Biochemist: The target is small ribosomal subunit protein bS18: MAQQRRGGFKRRKKFDYIAANKIEYVDYKDTELLSRFVSERGKILPRRVTGTSAKNQRKVTTAIKRARVMALMPYVNED

The starting nanobody, numbered sequentially, is: QVQLQESGGGLVQAGSSLRLACAATGSSFRPFGMGWYRQAPGKQRGMVAIIFRAGFTKYADSVKGRFTISRDNAKNTVYLQMNSLKPEDTATYYCHAKYFRGGYPGGPDDDYWGQGTQVTVSS

The predicted pose of the binder on its target:
């Protein structure tokens, strides 16, 4: 079984937006920031897709869940 | 290359309404944020309203309750409904679209601007 050369599919470097922008507090009211971490239907995106570290993913997830409770962000659309 | 086509500006009396529209073309990806900034002569360009993925919105304090941003995803078009217009709203209104580079969240952003449309509100 041959491993495929990644040169034909440029390997995307992990880019933890939270770390790269030195964001220490993920504010649940910052809907612009949080929108980077949800799909168009409002589903929280996995770390593999966003490049977010485990630590920062927990911060983002907590902020999004709080924003949903406070009605600043929608829940996942199941249509 | 992304192109933003704006429409809907004009001259109106205070208390009137206008509706701005902006359509984005030229990319196979949808913008993650799209909306409006405005600039009056001698002032810096400032955010008015932006709609983001999943329908989240952000408004400048000076327009809350009077302006409403909405989006037609099928047409990659945003609309700004401007009610109860004041002379202080007089400005050039610029459509702005923000894309994830390469269409991938977590990467750097690419920002695009429209040519501007004039809104003039007389007293």
């Amino acid at each position: 079984m041959a491993q495929q050369r990644r040169g034909g599919f440029k390997r995307r470097k992990k880019f933890d937006y939270i770390a790269a922008n030195k964001i220490e507090y993920v504010d649940y009211k910052d809907t612009e920031l949080l929108s980077r971490f949800v799909s168009e239907r409002g589903k929280i995106l996995p770390r593999r897709v966003t490049g977010t570290s485990a630590k920062n993913q927990r911060k983002v997830t907590t902020a999004i869940k709080r924003a949903r409770v406070m009605a600043l962000m929608p829940y996942v659309n199941e249509d | 290359q992304v192109q933003l086509q704006e429409s809907g500006g004009g001259l109106v009396q205070a208390g009137s309404s206008l509706r701005l529209a902006c359509a984005a073309t030229g990319s196979s990806f949808r913008p993650f944020g799209m909306g409006w900034y405005r600039q009056a002569p001698g002032k810096q360009r400032g955010m008015v309203a932006i709609i983001f993925r999943a329908g989240f919105t952000k408004y400048a304090d000076s327009v809350k309750g009077r302006f409403t941003i909405s989006r037609d995803n099928a047409k990659n078009t945003v609309y700004l409904q401007m009610n109860s217009l004041k002379p202080e709203d007089t400005a050039t209104y610029y459509c702005h679209a923000k894309y994830f580079r390469g269409g991938y969240p977590g990467g750097p952003d690419d920002d695009y601007w429209g040519q501007g449309t004039q809104v003039t509100v007389s007293s």

Structural biologist: Every effect on binding described here comes from structure prediction, not from an experiment.

Biochemist: What happens with phenylalanine 56 to isoleucine in the nanobody's CDR2, plus proline 105 to valine in CDR3?

Structural biologist: The pair is predicted to be advantageous. Phe56 lies against target Ser35, Met73 and Pro74, while the branched Ile56 meets Thr31, Ser35 and Met73. Pro105 rests on target Leu45 and Val49, whereas Val105 only grazes Arg36 and Thr50. Isoleucine may fit its partly nonpolar patch better, but neither mutation is tested alone. Both carry forward.

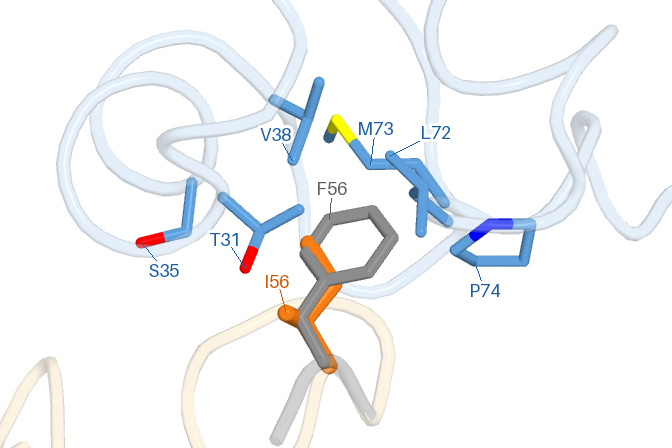
Phenylalanine 56 to isoleucine near target Thr31, Ser35 and Met73, with the old side chain gray, the new one orange and target residues blue. The close-ups each come from a single predicted structure, whose polar contacts are dashed; a bond that most other predictions lack is treated as absent in the text.

Biochemist: Building on that, what about phenylalanine 32 to serine in CDR1, with phenylalanine 52 to aspartate in CDR2?

Structural biologist: This mutant is predicted to be severely damaging, with no reliable placement on the target. It removes the rings lying against target Arg36 and against Glu32 and Ser35, respectively. Asp52 might also repel that glutamate.

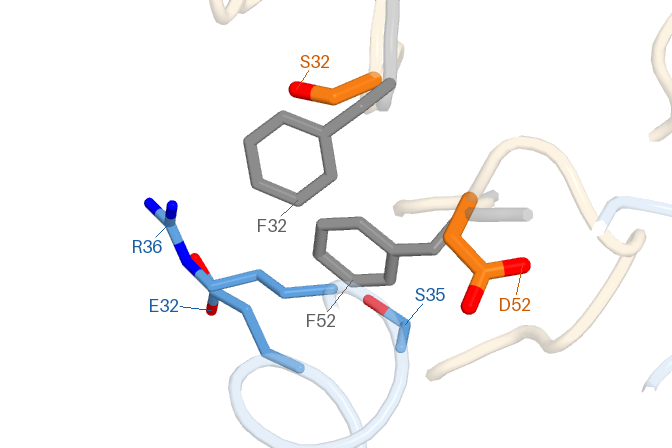
Phenylalanine 32 to serine and phenylalanine 52 to aspartate, overlaid on the earlier pose near target Glu32, Ser35 and Arg36.

Biochemist: And isoleucine 56 to alanine, with phenylalanine 100 to tyrosine in CDR3?

Structural biologist: They are predicted to be very damaging, and the binding mode becomes uncertain. Alanine probably cannot fill the space by target Thr31, Ser35 and Met73. Phe100 only brushes target Arg36, so its contacts say little about the added hydroxyl.

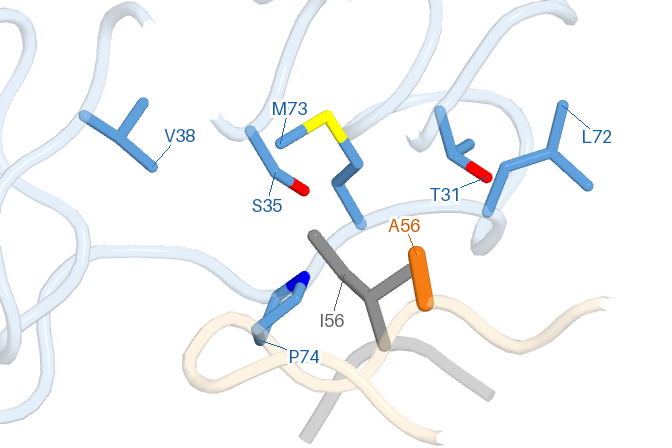
Isoleucine 56 to alanine near target Thr31, Ser35 and Met73.

Biochemist: How about valine 105 to glutamate and glycine 107 to valine, both in CDR3?

Structural biologist: That is predicted to be damaging. Glu105 loses valine's light contacts and finds no lasting partner. Gly107 skims target Tyr17 and Arg36, while Val107 skims Phe15 instead. The loop may need glycine's flexibility to approach the arginine.

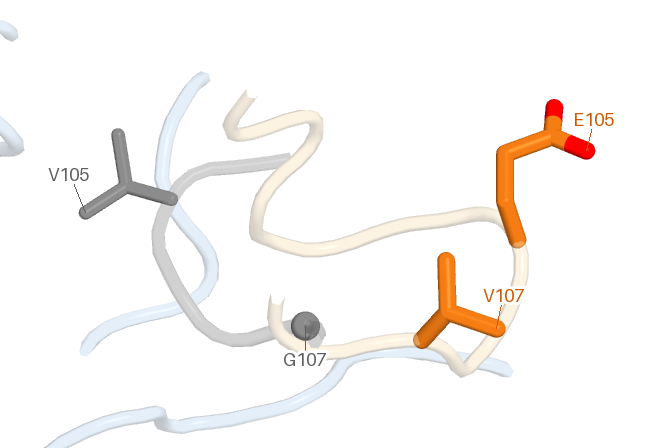
Valine 105 to glutamate and glycine 107 to valine, with the old binder overlaid on the new pose and no target residue close enough to draw.

Biochemist: Suppose we take phenylalanine 52 to arginine and phenylalanine 100 to aspartate?

Structural biologist: The combination is predicted to be highly damaging. On paper, the new charges complement target Glu32 and Arg36, yet no dependable complex emerges. The rings may offer a fit that charge cannot replace.

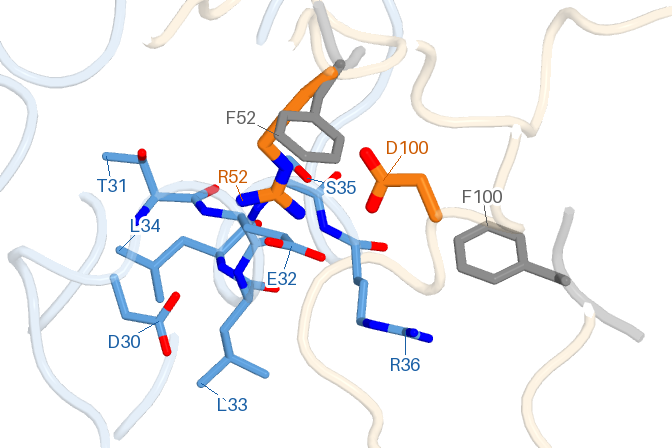
Phenylalanine 52 to arginine and phenylalanine 100 to aspartate, overlaid on the earlier pose near target Glu32, Ser35 and Arg36.

Biochemist: What about phenylalanine 100 to valine with aspartate 109 to glutamine, in CDR3?

Structural biologist: These too are predicted to be strongly damaging, leaving the nanobody's position unresolved. Asp109 forms a salt bridge with target Arg36, which neutral glutamine cannot do, and valine removes the ring near that same arginine.

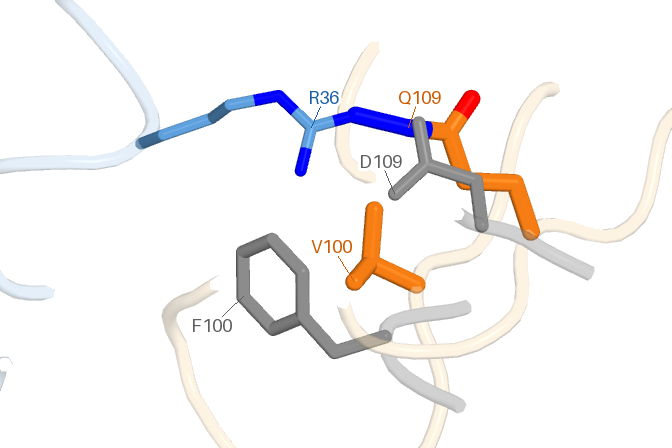
Phenylalanine 100 to valine and aspartate 109 to glutamine near target Arg36.

Biochemist: And isoleucine 56 to threonine with aspartate 109 to glycine?

Structural biologist: The mutant is predicted to be very damaging and has no convincing docked arrangement. Threonine keeps the branching but offers less nonpolar surface to target Met73, while glycine gives up the salt bridge to Arg36. Either could be responsible.

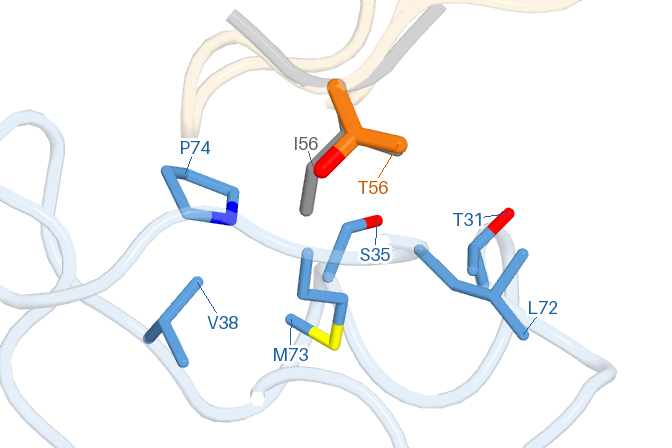
Isoleucine 56 to threonine, overlaid on the earlier pose near target Thr31, Ser35 and Met73.

Biochemist: Elsewhere in CDR3, what do lysine 98 to valine and glycine 103 to lysine do?

Structural biologist: They are predicted to be severely damaging, and the placement becomes unreliable. Lys98 only grazes target Glu32 and Gly103 has no consistent partner, so the contacts don't explain it. Altered loop shape is one possibility.

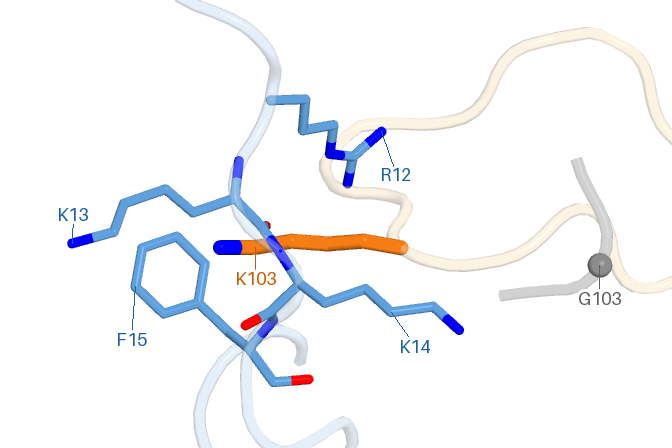
Glycine 103 to lysine, overlaid on the earlier pose near target Arg12, Lys13, Lys14 and Phe15.

Biochemist: How does isoleucine 56 to methionine fare with glycine 107 to isoleucine?

Structural biologist: This pairing is predicted to be damaging. Met56 keeps the contacts with target Thr31, Ser35 and Met73, while Ile107 leaves Tyr17 and Arg36 to rest against Arg12. That makes position 107 the likelier cause, though methionine's flexibility could also cost something.

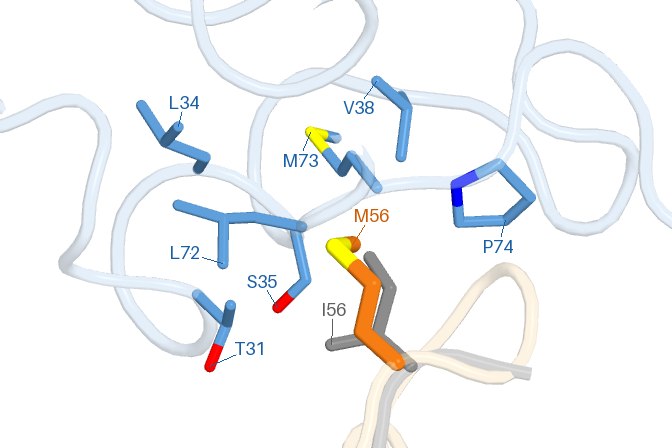
Isoleucine 56 to methionine near target Thr31, Ser35 and Met73.

Biochemist: And glycine 107 to glutamine with proline 108 to tyrosine?

Structural biologist: Together they are predicted to be highly damaging. The nanobody shifts, bringing its Phe32 against target Ser35. Gln107 only brushes target Phe15, and position 108 has no persistent contact before or after. Replacing both glycine and proline plausibly reshapes the loop.

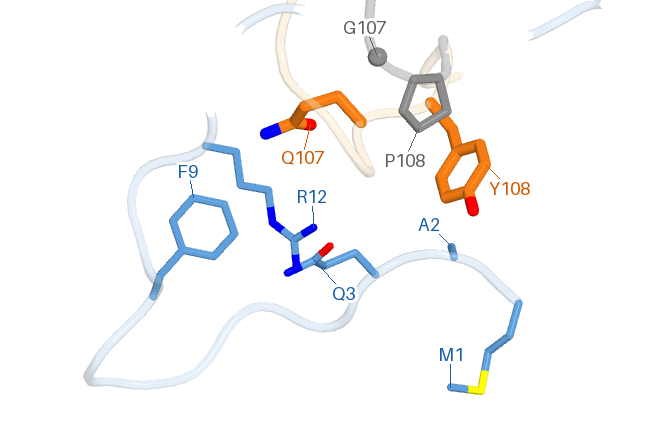
Glycine 107 to glutamine and proline 108 to tyrosine near target Met1, Phe9 and Arg12.

Biochemist: What about valine 105 to isoleucine with proline 108 to glutamate?

Structural biologist: That mutant is predicted to be strongly damaging. The pose moves: Ile105 meets target Lys13 instead of Arg36 and Thr50, and Glu108 finds no stable partner. Binder Phe32 and Phe100 gain contacts with target Ser35 and Tyr17, respectively, but new contacts need not mean a better complex.

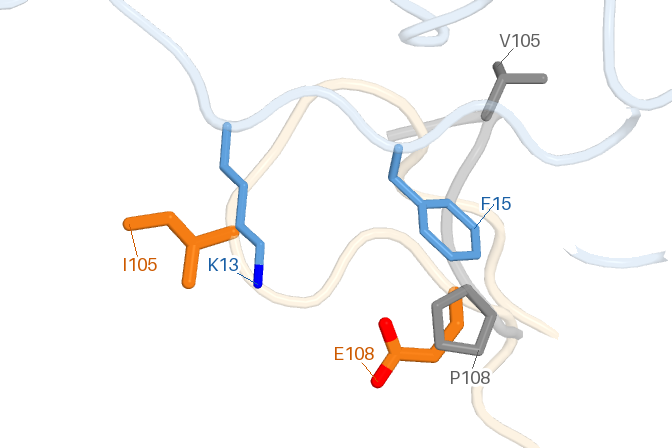
Valine 105 to isoleucine and proline 108 to glutamate near target Lys13 and Phe15, with the old binder overlaid on the new pose.

Biochemist: And isoleucine 56 to threonine, now with glycine 107 to lysine?

Structural biologist: The pair is predicted to be very damaging, with no trustworthy pose. Threonine again reduces the nonpolar surface facing target Met73, and lysine puts bulk and positive charge where glycine approaches Arg36.

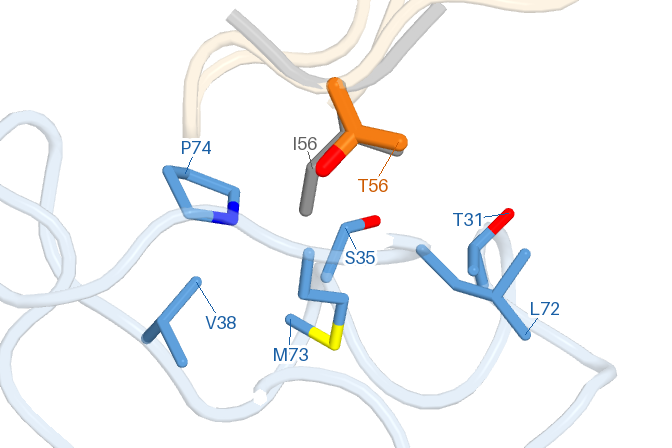
Isoleucine 56 to threonine, overlaid on the earlier pose near target Thr31, Val38 and Met73.

Biochemist: What if isoleucine 56 to threonine accompanies arginine 53 to glycine, also in CDR2?

Structural biologist: This is predicted to be severely damaging, and the docking is again uncertain. Arg53 hydrogen-bonds to the backbone of target Arg36 and lies against Glu40, and glycine has no side chain to do so. Every Thr56 mutant fares badly, which casts suspicion on threonine without isolating it.

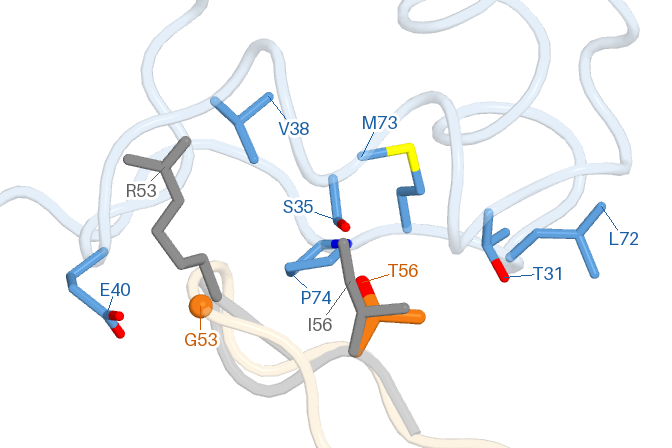
Arginine 53 to glycine and isoleucine 56 to threonine, overlaid on the earlier pose near target Ser35, Glu40 and Met73.

Biochemist: How about lysine 98 to arginine with phenylalanine 100 to glutamate?

Structural biologist: They are predicted to be highly damaging, giving no well-defined complex. Arginine keeps the positive charge near target Glu32, so I suspect the loss of Phe100 more. It contacts target Arg36 only lightly here, but may also support the loop.

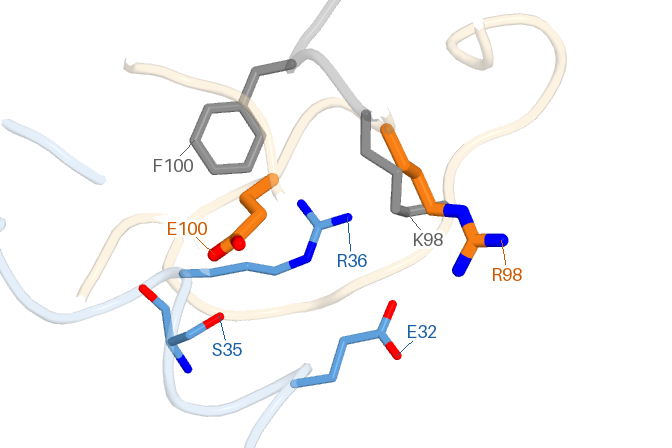
Lysine 98 to arginine and phenylalanine 100 to glutamate, overlaid on the earlier pose near target Glu32, Ser35 and Arg36.

Biochemist: And phenylalanine 52 to isoleucine, with tyrosine 104 to threonine in CDR3?

Structural biologist: That combination is predicted to be damaging. Ile52 still sits against target Glu32 and Ser35, and neither residue at 104 holds a contact. A flat ring may cover this helix better, though the contacts don't settle it.

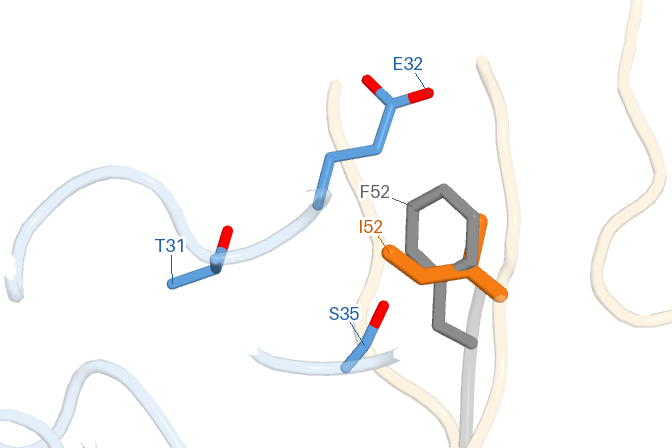
Phenylalanine 52 to isoleucine near target Thr31, Glu32 and Ser35.

Biochemist: What about phenylalanine 32 to histidine with tyrosine 104 to glutamine?

Structural biologist: This mutant is predicted to be strongly advantageous. His32 touches target Arg36 more lightly than phenylalanine does, and Gln104, like tyrosine, has no lasting partner, so these contacts don't explain the gain. More polar residues may suit these sites, but I can't credit either alone. Both join the best design so far.

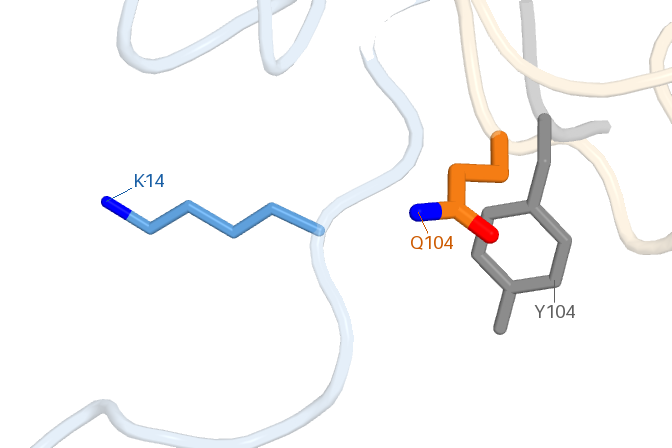
Tyrosine 104 to glutamine near target Lys14.

Biochemist: From there, what do phenylalanine 52 to tyrosine and alanine 54 to asparagine do in CDR2?

Structural biologist: They are predicted to be very damaging. Tyr52 keeps the contacts with target Glu32 and Ser35 and adds a hydrogen bond to Glu32. However, Asn54 rests against target Val38 and loses alanine's backbone hydrogen bond to Glu40. Also gone are Arg53's bond to the target Val38 backbone, Ile56's contact with target Ser35, and the salt bridge from framework Arg71 to target Glu40. One new bond apparently cannot offset that disruption.

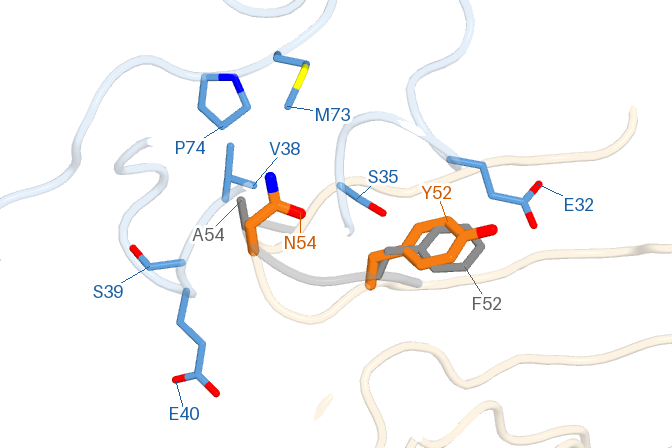
Phenylalanine 52 to tyrosine and alanine 54 to asparagine near target Glu32, Ser35, Val38 and Glu40.

Biochemist: Which design comes out best overall?

Structural biologist: The one combining phenylalanine 32 to histidine, phenylalanine 56 to isoleucine, tyrosine 104 to glutamine and proline 105 to valine. It is predicted to be far better than the start, with a confidently modelled interface.

Its sequence is: QVQLQESGGGLVQAGSSLRLACAATGSSFRPHGMGWYRQAPGKQRGMVAIIFRAGITKYADSVKGRFTISRDNAKNTVYLQMNSLKPEDTATYYCHAKYFRGGQVGGPDDDYWGQGTQVTVSS

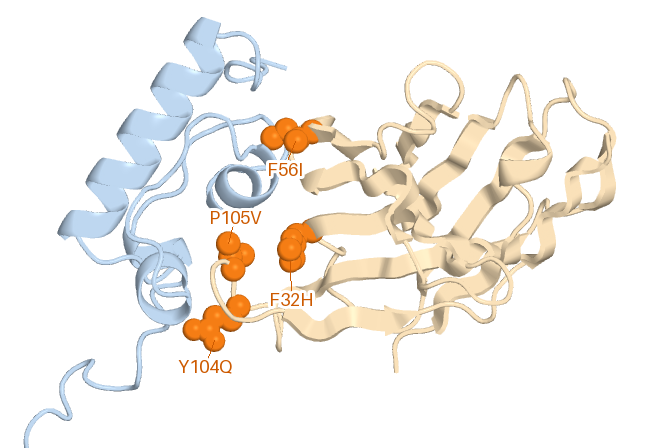
The final complex, with the target pale blue, the binder pale orange and side chains that differ from the start as orange spheres.

Biochemist: So what does this target want from a binder?

Structural biologist: The predictions favor nonpolar contacts flanked by complementary charges. Binder Phe52 covers target Glu32 and Ser35, and Ile56 fills the patch formed by Thr31, Ser35, Met73 and Pro74. Binder Lys58 and Arg71 form salt bridges with target Glu32 and Glu40, respectively. Between them, Arg53 hydrogen-bonds to the target Val38 backbone, and the small Ala54 bonds through its own backbone to Glu40.

Target Arg36 takes a ring from Phe100, a backbone hydrogen bond from Gly107 and a negative charge from Asp109. Binder Val105 and Pro108 add nonpolar contacts with target Val49 and Phe15, and His32 with Gln104 is favored as a pair.

The predictions argue against small or polar residues at 56, any side chain at 107, and the replacements tried for Phe52, Phe100, Pro108 and Asp109, especially exchanging a ring for a charge. Because the mutations all come in pairs, each single-position preference remains an inference.